Scientist: A loop isoleucine, flanked by an arginine and an aspartate, marks this site on a PIN domain-containing protein from a Candidatus Woesearchaeota archaeon.

The target sequence is: MIGVDTNVFLNVLRIDDPPAQRKGSLDFFKFTQQMKIDIAISVITLTELFRKPFSHKSSEEKQKIDAFLHLLNVRPVTISSDAAIEAARLIEECSTHFADALIAASLDFSKVHIFVTRNKLDYKKTNLQVLTPEEFIQNVKLGAIII

The starting minibinder, of 94 residues, is: MSDEERQRRRMARLIDGVDQLPSEPGYDAAVEAFDEMDDDTAAEALAIAEEDLEIFREARSDDPKWDRVLDEYFIGPRERLVRALRRRARRSGR

The two are predicted to dock like this:
Amino acid sequence: MIGVDTNVFLNVLRIDDPPAQRKGSLDFFKFTQQMKIDIAISVITLTELFRKPFSHKSSEEKQKIDAFLHLLNVRPVTISSDAAIEAARLIEECSTHFADALIAASLDFSKVHIFVTRNKLDYKKTNLQVLTPEEFIQNVKLGAIII
Amino acid sequence: MSDEERQRRRMARLIDGVDQLPSEPGYDAAVEAFDEMDDDTAAEALAIAEEDLEIFREARSDDPKWDRVLDEYFIGPRERLVRALRRRARRSGR
Repeated sequence: MIGVDTNVFLNVLRIDDPPAQRKGSLDFFKFTQQMKIDIAISVITLTELFRKPFSHKSSEEKQKIDAFLHLLNVRPVTISSDAAIEAARLIEECSTHFADALIAASLDFSKVHIFVTRNKLDYKKTNLQVLTPEEFIQNVKLGAIII
Repeated sequence: MSDEERQRRRMARLIDGVDQLPSEPGYDAAVEAFDEMDDDTAAEALAIAEEDLEIFREARSDDPKWDRVLDEYFIGPRERLVRALRRRARRSGR
């Protein structure tokens, strides 16, 4: 099971993201399904994905996000009290941004240690092994990561 | 932010609005907005829409569940958008 950041989903879901990133993230999601790799997300990522449908008052956008998450069989993980306390440590001792700290801690406390994101530097001081979508595919194909 | 990046974001929001309005009245309103575009803006919008459509078409995988979601939520809306922008472009060419 691997964690996936909000920005990787947005590469596919938002039309204004760069085409090269969209292709790379779409190839990554297809690879996860072909290899039967399970995907976890923090509940914070659910909030970040669903803000736009509510802002736009669009049931169609909501249906698209729901259909894509369901297709991928994405497993949301909750934020335990212990994860919330660890996020406070990440914020104060590692200068991790508030939402990123909660994402990282919730995944770590849920035994999810590989994390795929476009913004590796945001997570560099966390306990996660942080990769881009392209790096993840390459590392699995080269046998550097065994799923 | 560059002028090209700003224009790309503006075009992306307009295209996304068409994608979110699958009903026939919403589609007609989006087509009218395309008719009001200048020719350079419409040509850029078409190039963006065609590039995105090809990215999603290449992502199909012979998995029926995967392909159905791509067809319904990503490919179909972009096919409708590309058809509208091509129709607009034919008017400009004449």

Colleague: The structures here are computed, so every contact and binding effect is a prediction rather than a measurement.

Scientist: In binder helix 3, Ile55 touches target Pro19 and Lys23, and Phe56 touches target Val12, Arg22 and Leu26. Should we expect I55Y with F56D to improve binding?

Colleague: No, expect a large decline. Tyr55 keeps the same partners, while Asp56 makes only a salt bridge to target Arg22. That probably cannot replace the ring's hydrophobic packing, though the mutations are not separated.

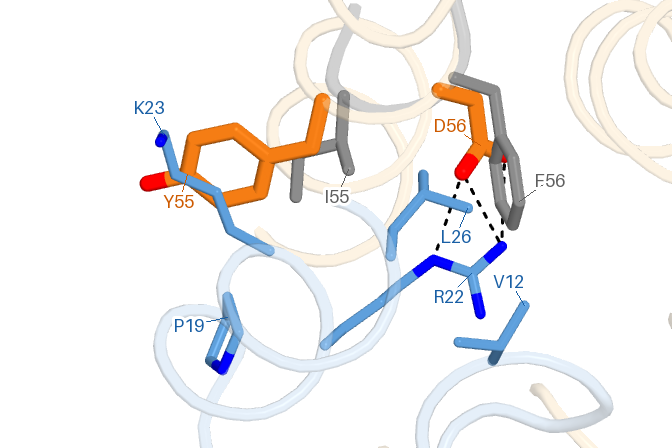
I55Y and F56D beside target Val12, Pro19, Arg22, Lys23 and Leu26, with old side chains gray, new ones orange and target residues blue. Dashes in these pictures mark polar contacts in a single prediction; the discussion ignores those that don't recur across predictions.

Scientist: Binder loop residue Pro22 meets target Glu60, and Trp66 in helix 4 spans target Leu26, Phe29, Lys30, Gln33 and Leu71. Which way would P22R with W66L move binding?

Colleague: Downward, the prediction says. Arg22 still meets target Glu60, but Leu66 reaches only Lys30 and Leu71. Leucine seems too small for this broad patch.

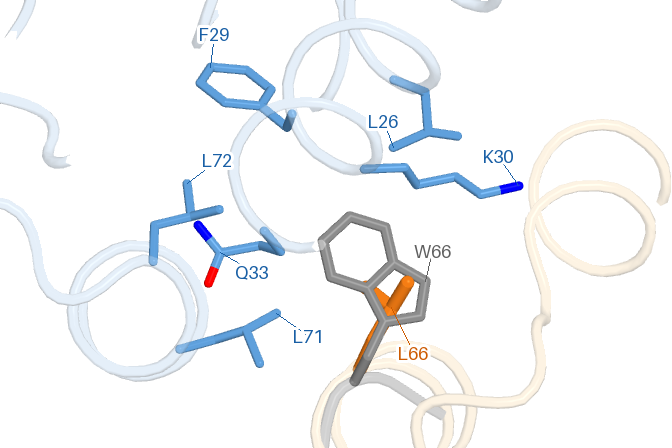
W66L beside target Leu26, Phe29, Lys30, Gln33 and Leu71.

Scientist: Phe74 in binder helix 4 nestles against target Val12, Leu13, Lys64 and Phe68. Is binding preserved, improved or reduced after F74W?

Colleague: Preserved, as modelled. Trp74 keeps those partners and hydrogen-bonds to the backbone of target Val12. The bond may merely replace one made with water.

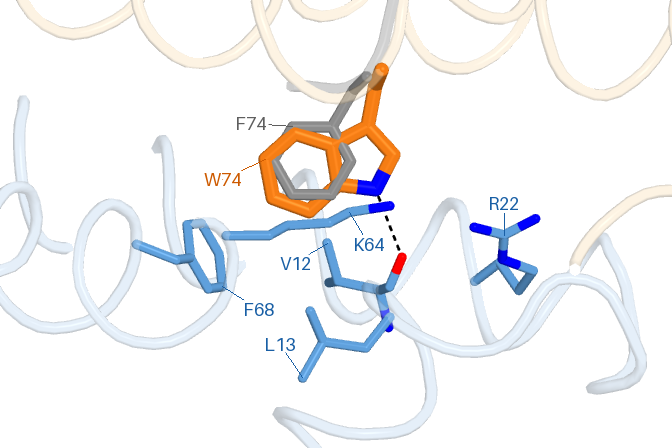
F74W among target Val12, Leu13, Lys64 and Phe68.

Scientist: On that helix, Val69 touches target Leu71, and Tyr73 lies along target Gln63, Lys64 and Ala67. Would V69A with Y73K help?

Colleague: No, expect a decline. Ala69 still reaches target Leu71, but Lys73 retains only Ala67. Losing the ring's flat surface is a plausible cause.

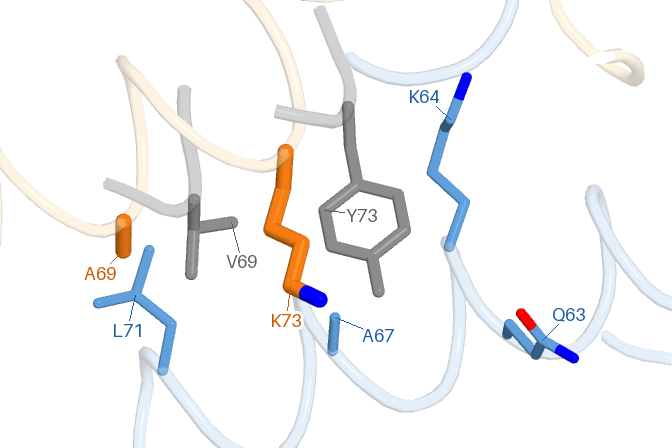
V69A and Y73K beside target Gln63, Lys64, Ala67 and Leu71.

Scientist: In binder helix 1, Ala12 touches target Ile15 and Asp16, and Asp19 forms a salt bridge with target Lys64. Where would A12L with D19K take binding?

Colleague: Probably nowhere; the prediction stays flat. Leu12 keeps both partners, and Lys19 trades the bridge for contact with target Ile15, suggesting that bridge is dispensable.

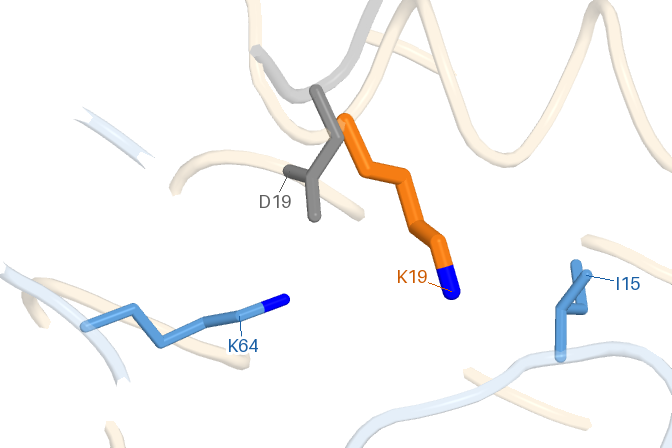
D19K near target Ile15 and Lys64.

Scientist: Arg78 in binder helix 4 only grazes target Ile15. How does binding fare after R78Q?

Colleague: It is predicted to hold. Gln78 has no lasting target contact, and there was probably little to lose.

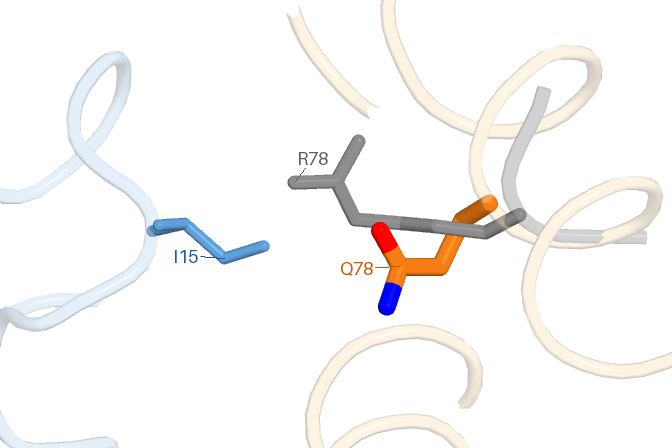
R78Q near target Ile15.

Scientist: In binder helix 1, Arg8 has no regular partner, while Gln20 hydrogen-bonds to target Glu61. Should R8P with Q20D improve things?

Colleague: No, expect no meaningful change. The binder shifts, with Pro8 making no stable contact. Asp20 pairs with target Lys64 but sits near Glu61, so attraction and repulsion may cancel.

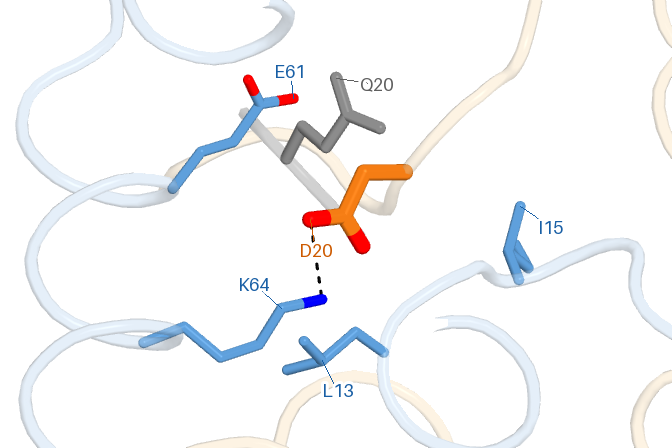
Q20D near target Glu61 and Lys64, with the old binder laid onto the new pose.

Scientist: Glu51 in binder helix 3 touches target Pro19, and Phe74 still rests on target Val12, Leu13, Lys64 and Phe68. Which direction would binding take with E51K and F74Y?

Colleague: Neither, by prediction. Lys51 lets go of the target. Tyr74 loses target Val12 but keeps the others and hydrogen-bonds to the Lys64 backbone. This spot appears to accept various aromatic rings.

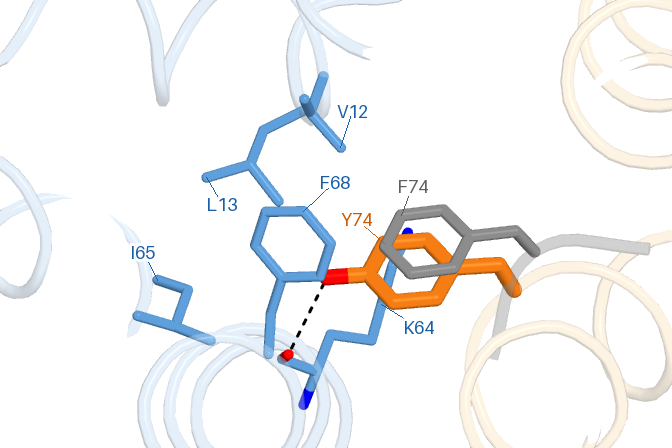
F74Y among target Val12, Leu13, Lys64 and Phe68.

Scientist: Take binder Pro22, against target Glu60, and that same Phe74. Do P22A and F74W preserve, improve or reduce binding?

Colleague: They are expected to preserve it. Ala22 loses contact, and Trp74 again bonds to the backbone of target Val12. Since F74W alone is neutral, the proline's contact seems to matter little.

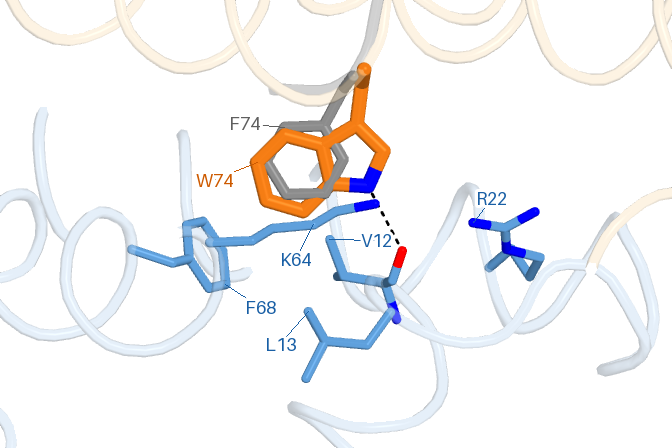
F74W beside target Val12, Leu13, Arg22, Lys64 and Phe68.

Scientist: Asp35 in binder helix 2 has no stable target contact, and Lys65 in helix 4 just brushes target Leu71. Should we expect a gain from D35E with K65L?

Colleague: Yes, improvement is expected. Leu65 rests on target Leu71, while Glu35 stays uninvolved. Added hydrophobic contact is a plausible reason, but neither mutation is isolated. This variant becomes the current lead, and both carry forward.

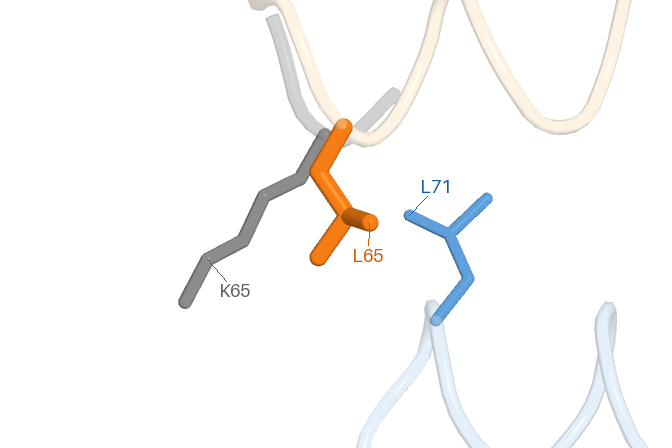
K65L beside target Leu71.

Scientist: The binder's own Ile15, in helix 1, touches target Ile15. If the current lead acquires I15K, which way does binding move?

Colleague: Upward, the prediction says. Lys15 lies against target Ile15 and Asp16 and forms a salt bridge with the latter. Lysine probably suits this loop because its carbon chain covers the isoleucine while its tip meets the acid. Binder Asp16 also gains a hydrogen bond to target His56, and binder Asp19 one to the backbone of target Ile15. I15K joins the current lead.

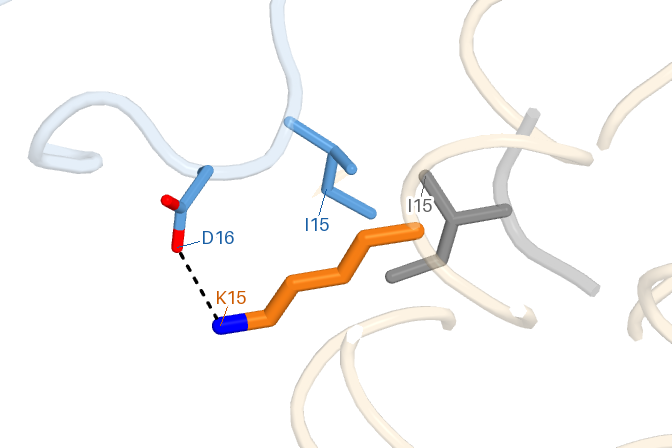
I15K beside target Ile15 and Asp16.

Scientist: Binder Ile55 now touches target Pro19, Arg22 and Lys23. Is binding preserved, improved or reduced by I55V?

Colleague: Preserved, as computed. Val55 gives up target Pro19 but keeps Arg22 and Lys23, which apparently suffices.

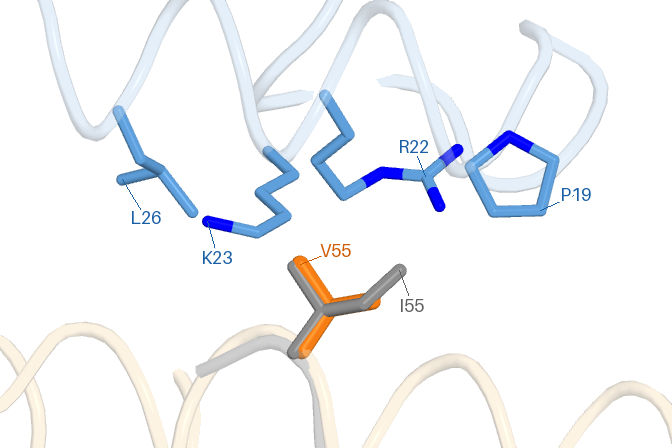
I55V near target Pro19, Arg22, Lys23 and Leu26.

Scientist: In the binder's loops, Pro22 meets target Glu60, and Arg60 now skims target Lys30. Would P22L with R60M be an improvement?

Colleague: No, expect a steep decline. Leu22 and Met60 only graze those partners, and binder Lys15 loses its bridge to target Asp16 and its contact with target Ile15. Helix 1 may be displaced, but the contacts at the mutated positions do not explain so large a drop.

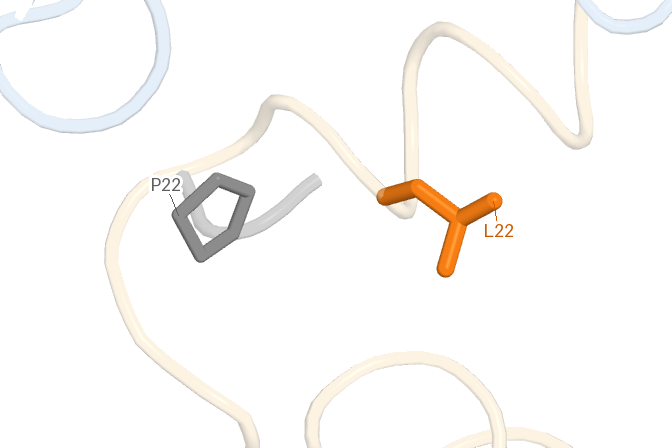
P22L with the old binder laid onto the new pose and no target residue near enough to draw.

Scientist: Binder Phe56 sits on target Val12, Arg22 and Leu26. Ala59, also in helix 3, touches target Leu26 and makes a backbone hydrogen bond to target Lys30. Where would F56W with A59M send binding?

Colleague: Far downward, by prediction. Trp56 contacts target Val12, Leu13 and Phe68, leaving Arg22 and Leu26. Met59 keeps target Leu26 but loses the hydrogen bond. The extra bulk may spoil a close fit.

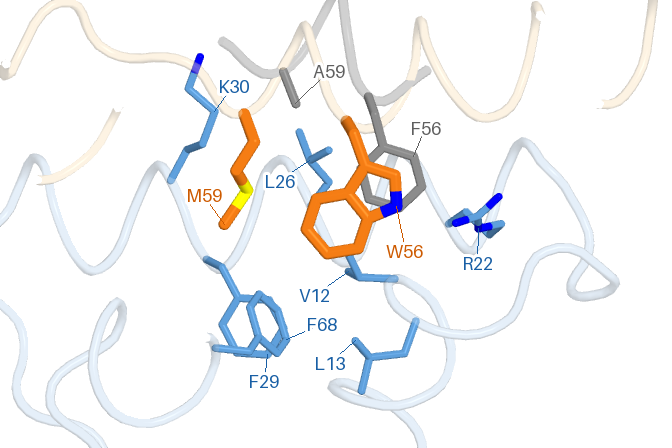
F56W and A59M among target Val12, Leu13, Arg22, Leu26, Lys30 and Phe68.

Scientist: Binder Gln20 now leans on target His56, and Ile55 on target Pro19, Arg22 and Lys23. What becomes of binding after Q20N with I55F?

Colleague: It is modelled as preserved. Asn20 moves to target Glu61, and Phe55 swaps target Pro19 for Leu26. Position 55 seems to have room for a ring.

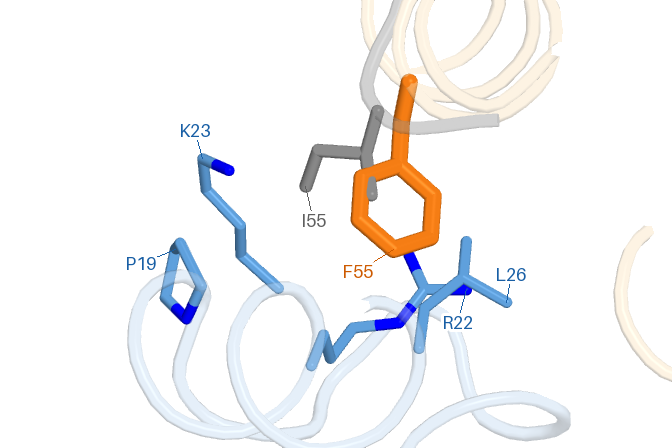
I55F near target Pro19, Arg22, Lys23 and Leu26.

Scientist: Binder Lys15 engages target Ile15 and Asp16. Binder Asp19 touches target Arg14, pairs with Lys52, and makes backbone-mediated hydrogen bonds with Ile15 and Lys64. Should K15R with D19L improve binding?

Colleague: No, expect a large decline. Both new side chains merely touch target Ile15, with their salt bridges and hydrogen bonds gone. Losing that polar network is the likely cause, though either mutation could be responsible.

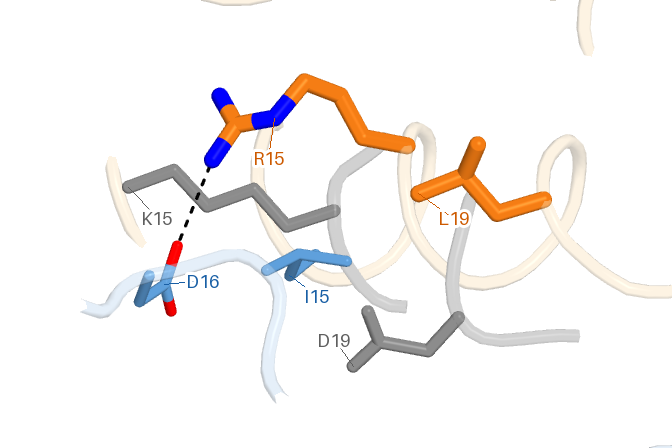
K15R and D19L near target Ile15 and Asp16, with the old binder laid onto the new pose.

Scientist: Binder Ile55 still touches target Pro19, Arg22 and Lys23, while Leu65 only brushes target Leu71 in the current lead. Which way would I55F with L65V move binding?

Colleague: Probably nowhere; predicted binding stays level. Phe55 touches target Arg22, Lys23 and Leu26, and Val65 meets target Leu71. Both positions appear to tolerate other hydrophobic shapes.

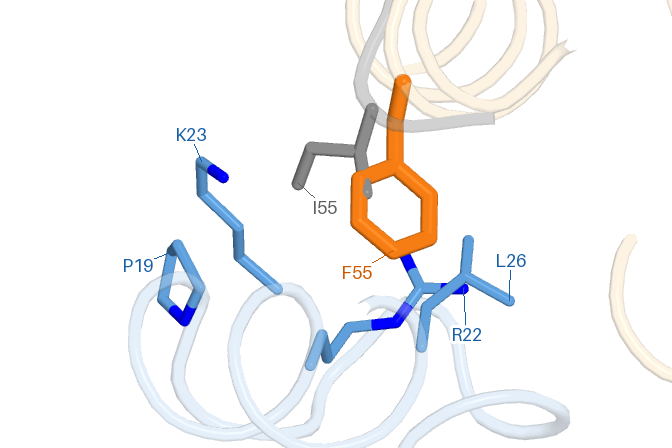
I55F beside target Pro19, Arg22, Lys23 and Leu26.

Scientist: Which design is best overall?

Colleague: The one carrying I15K, D35E and K65L. It is predicted to bind far better than the start, with a confidently modelled interface.

Its sequence is: MSDEERQRRRMARLKDGVDQLPSEPGYDAAVEAFEEMDDDTAAEALAIAEEDLEIFREARSDDPLWDRVLDEYFIGPRERLVRALRRRARRSGR

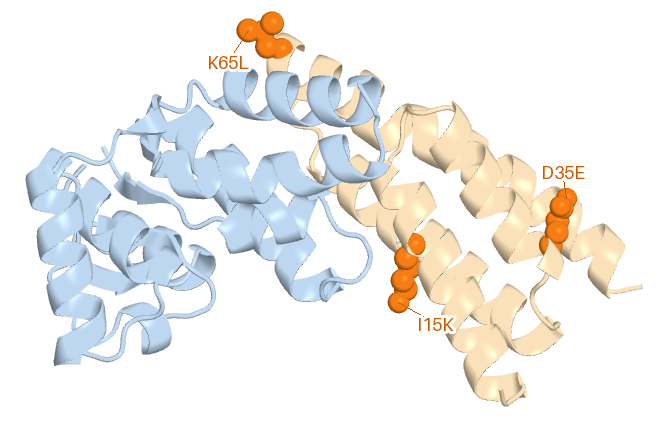
The final complex, with the target pale blue, the binder pale orange and side chains that differ from the start as orange spheres.

Scientist: So what does this target want from a binder?

Colleague: The predictions favor an aromatic core: Phe56 on target Val12, Arg22 and Leu26; Trp66 across target Phe29, Lys30 and Leu71; Tyr73 along target Gln63, Lys64 and Ala67; and Phe, Tyr or Trp at 74, against target Leu13. Hydrophobic residues of varying size suit binder positions 55 and 65. Beside that core, the predictions favor Lys15 paired with target Asp16, alongside Asp19 engaging the same target loop and Lys52.

The cautions come from paired mutations, so they are less certain. Avoid a charge or extra bulk at binder position 56, losing the rings at 66 and 73, combining P22L with R60M, and dismantling the polar contacts of Lys15 and Asp19.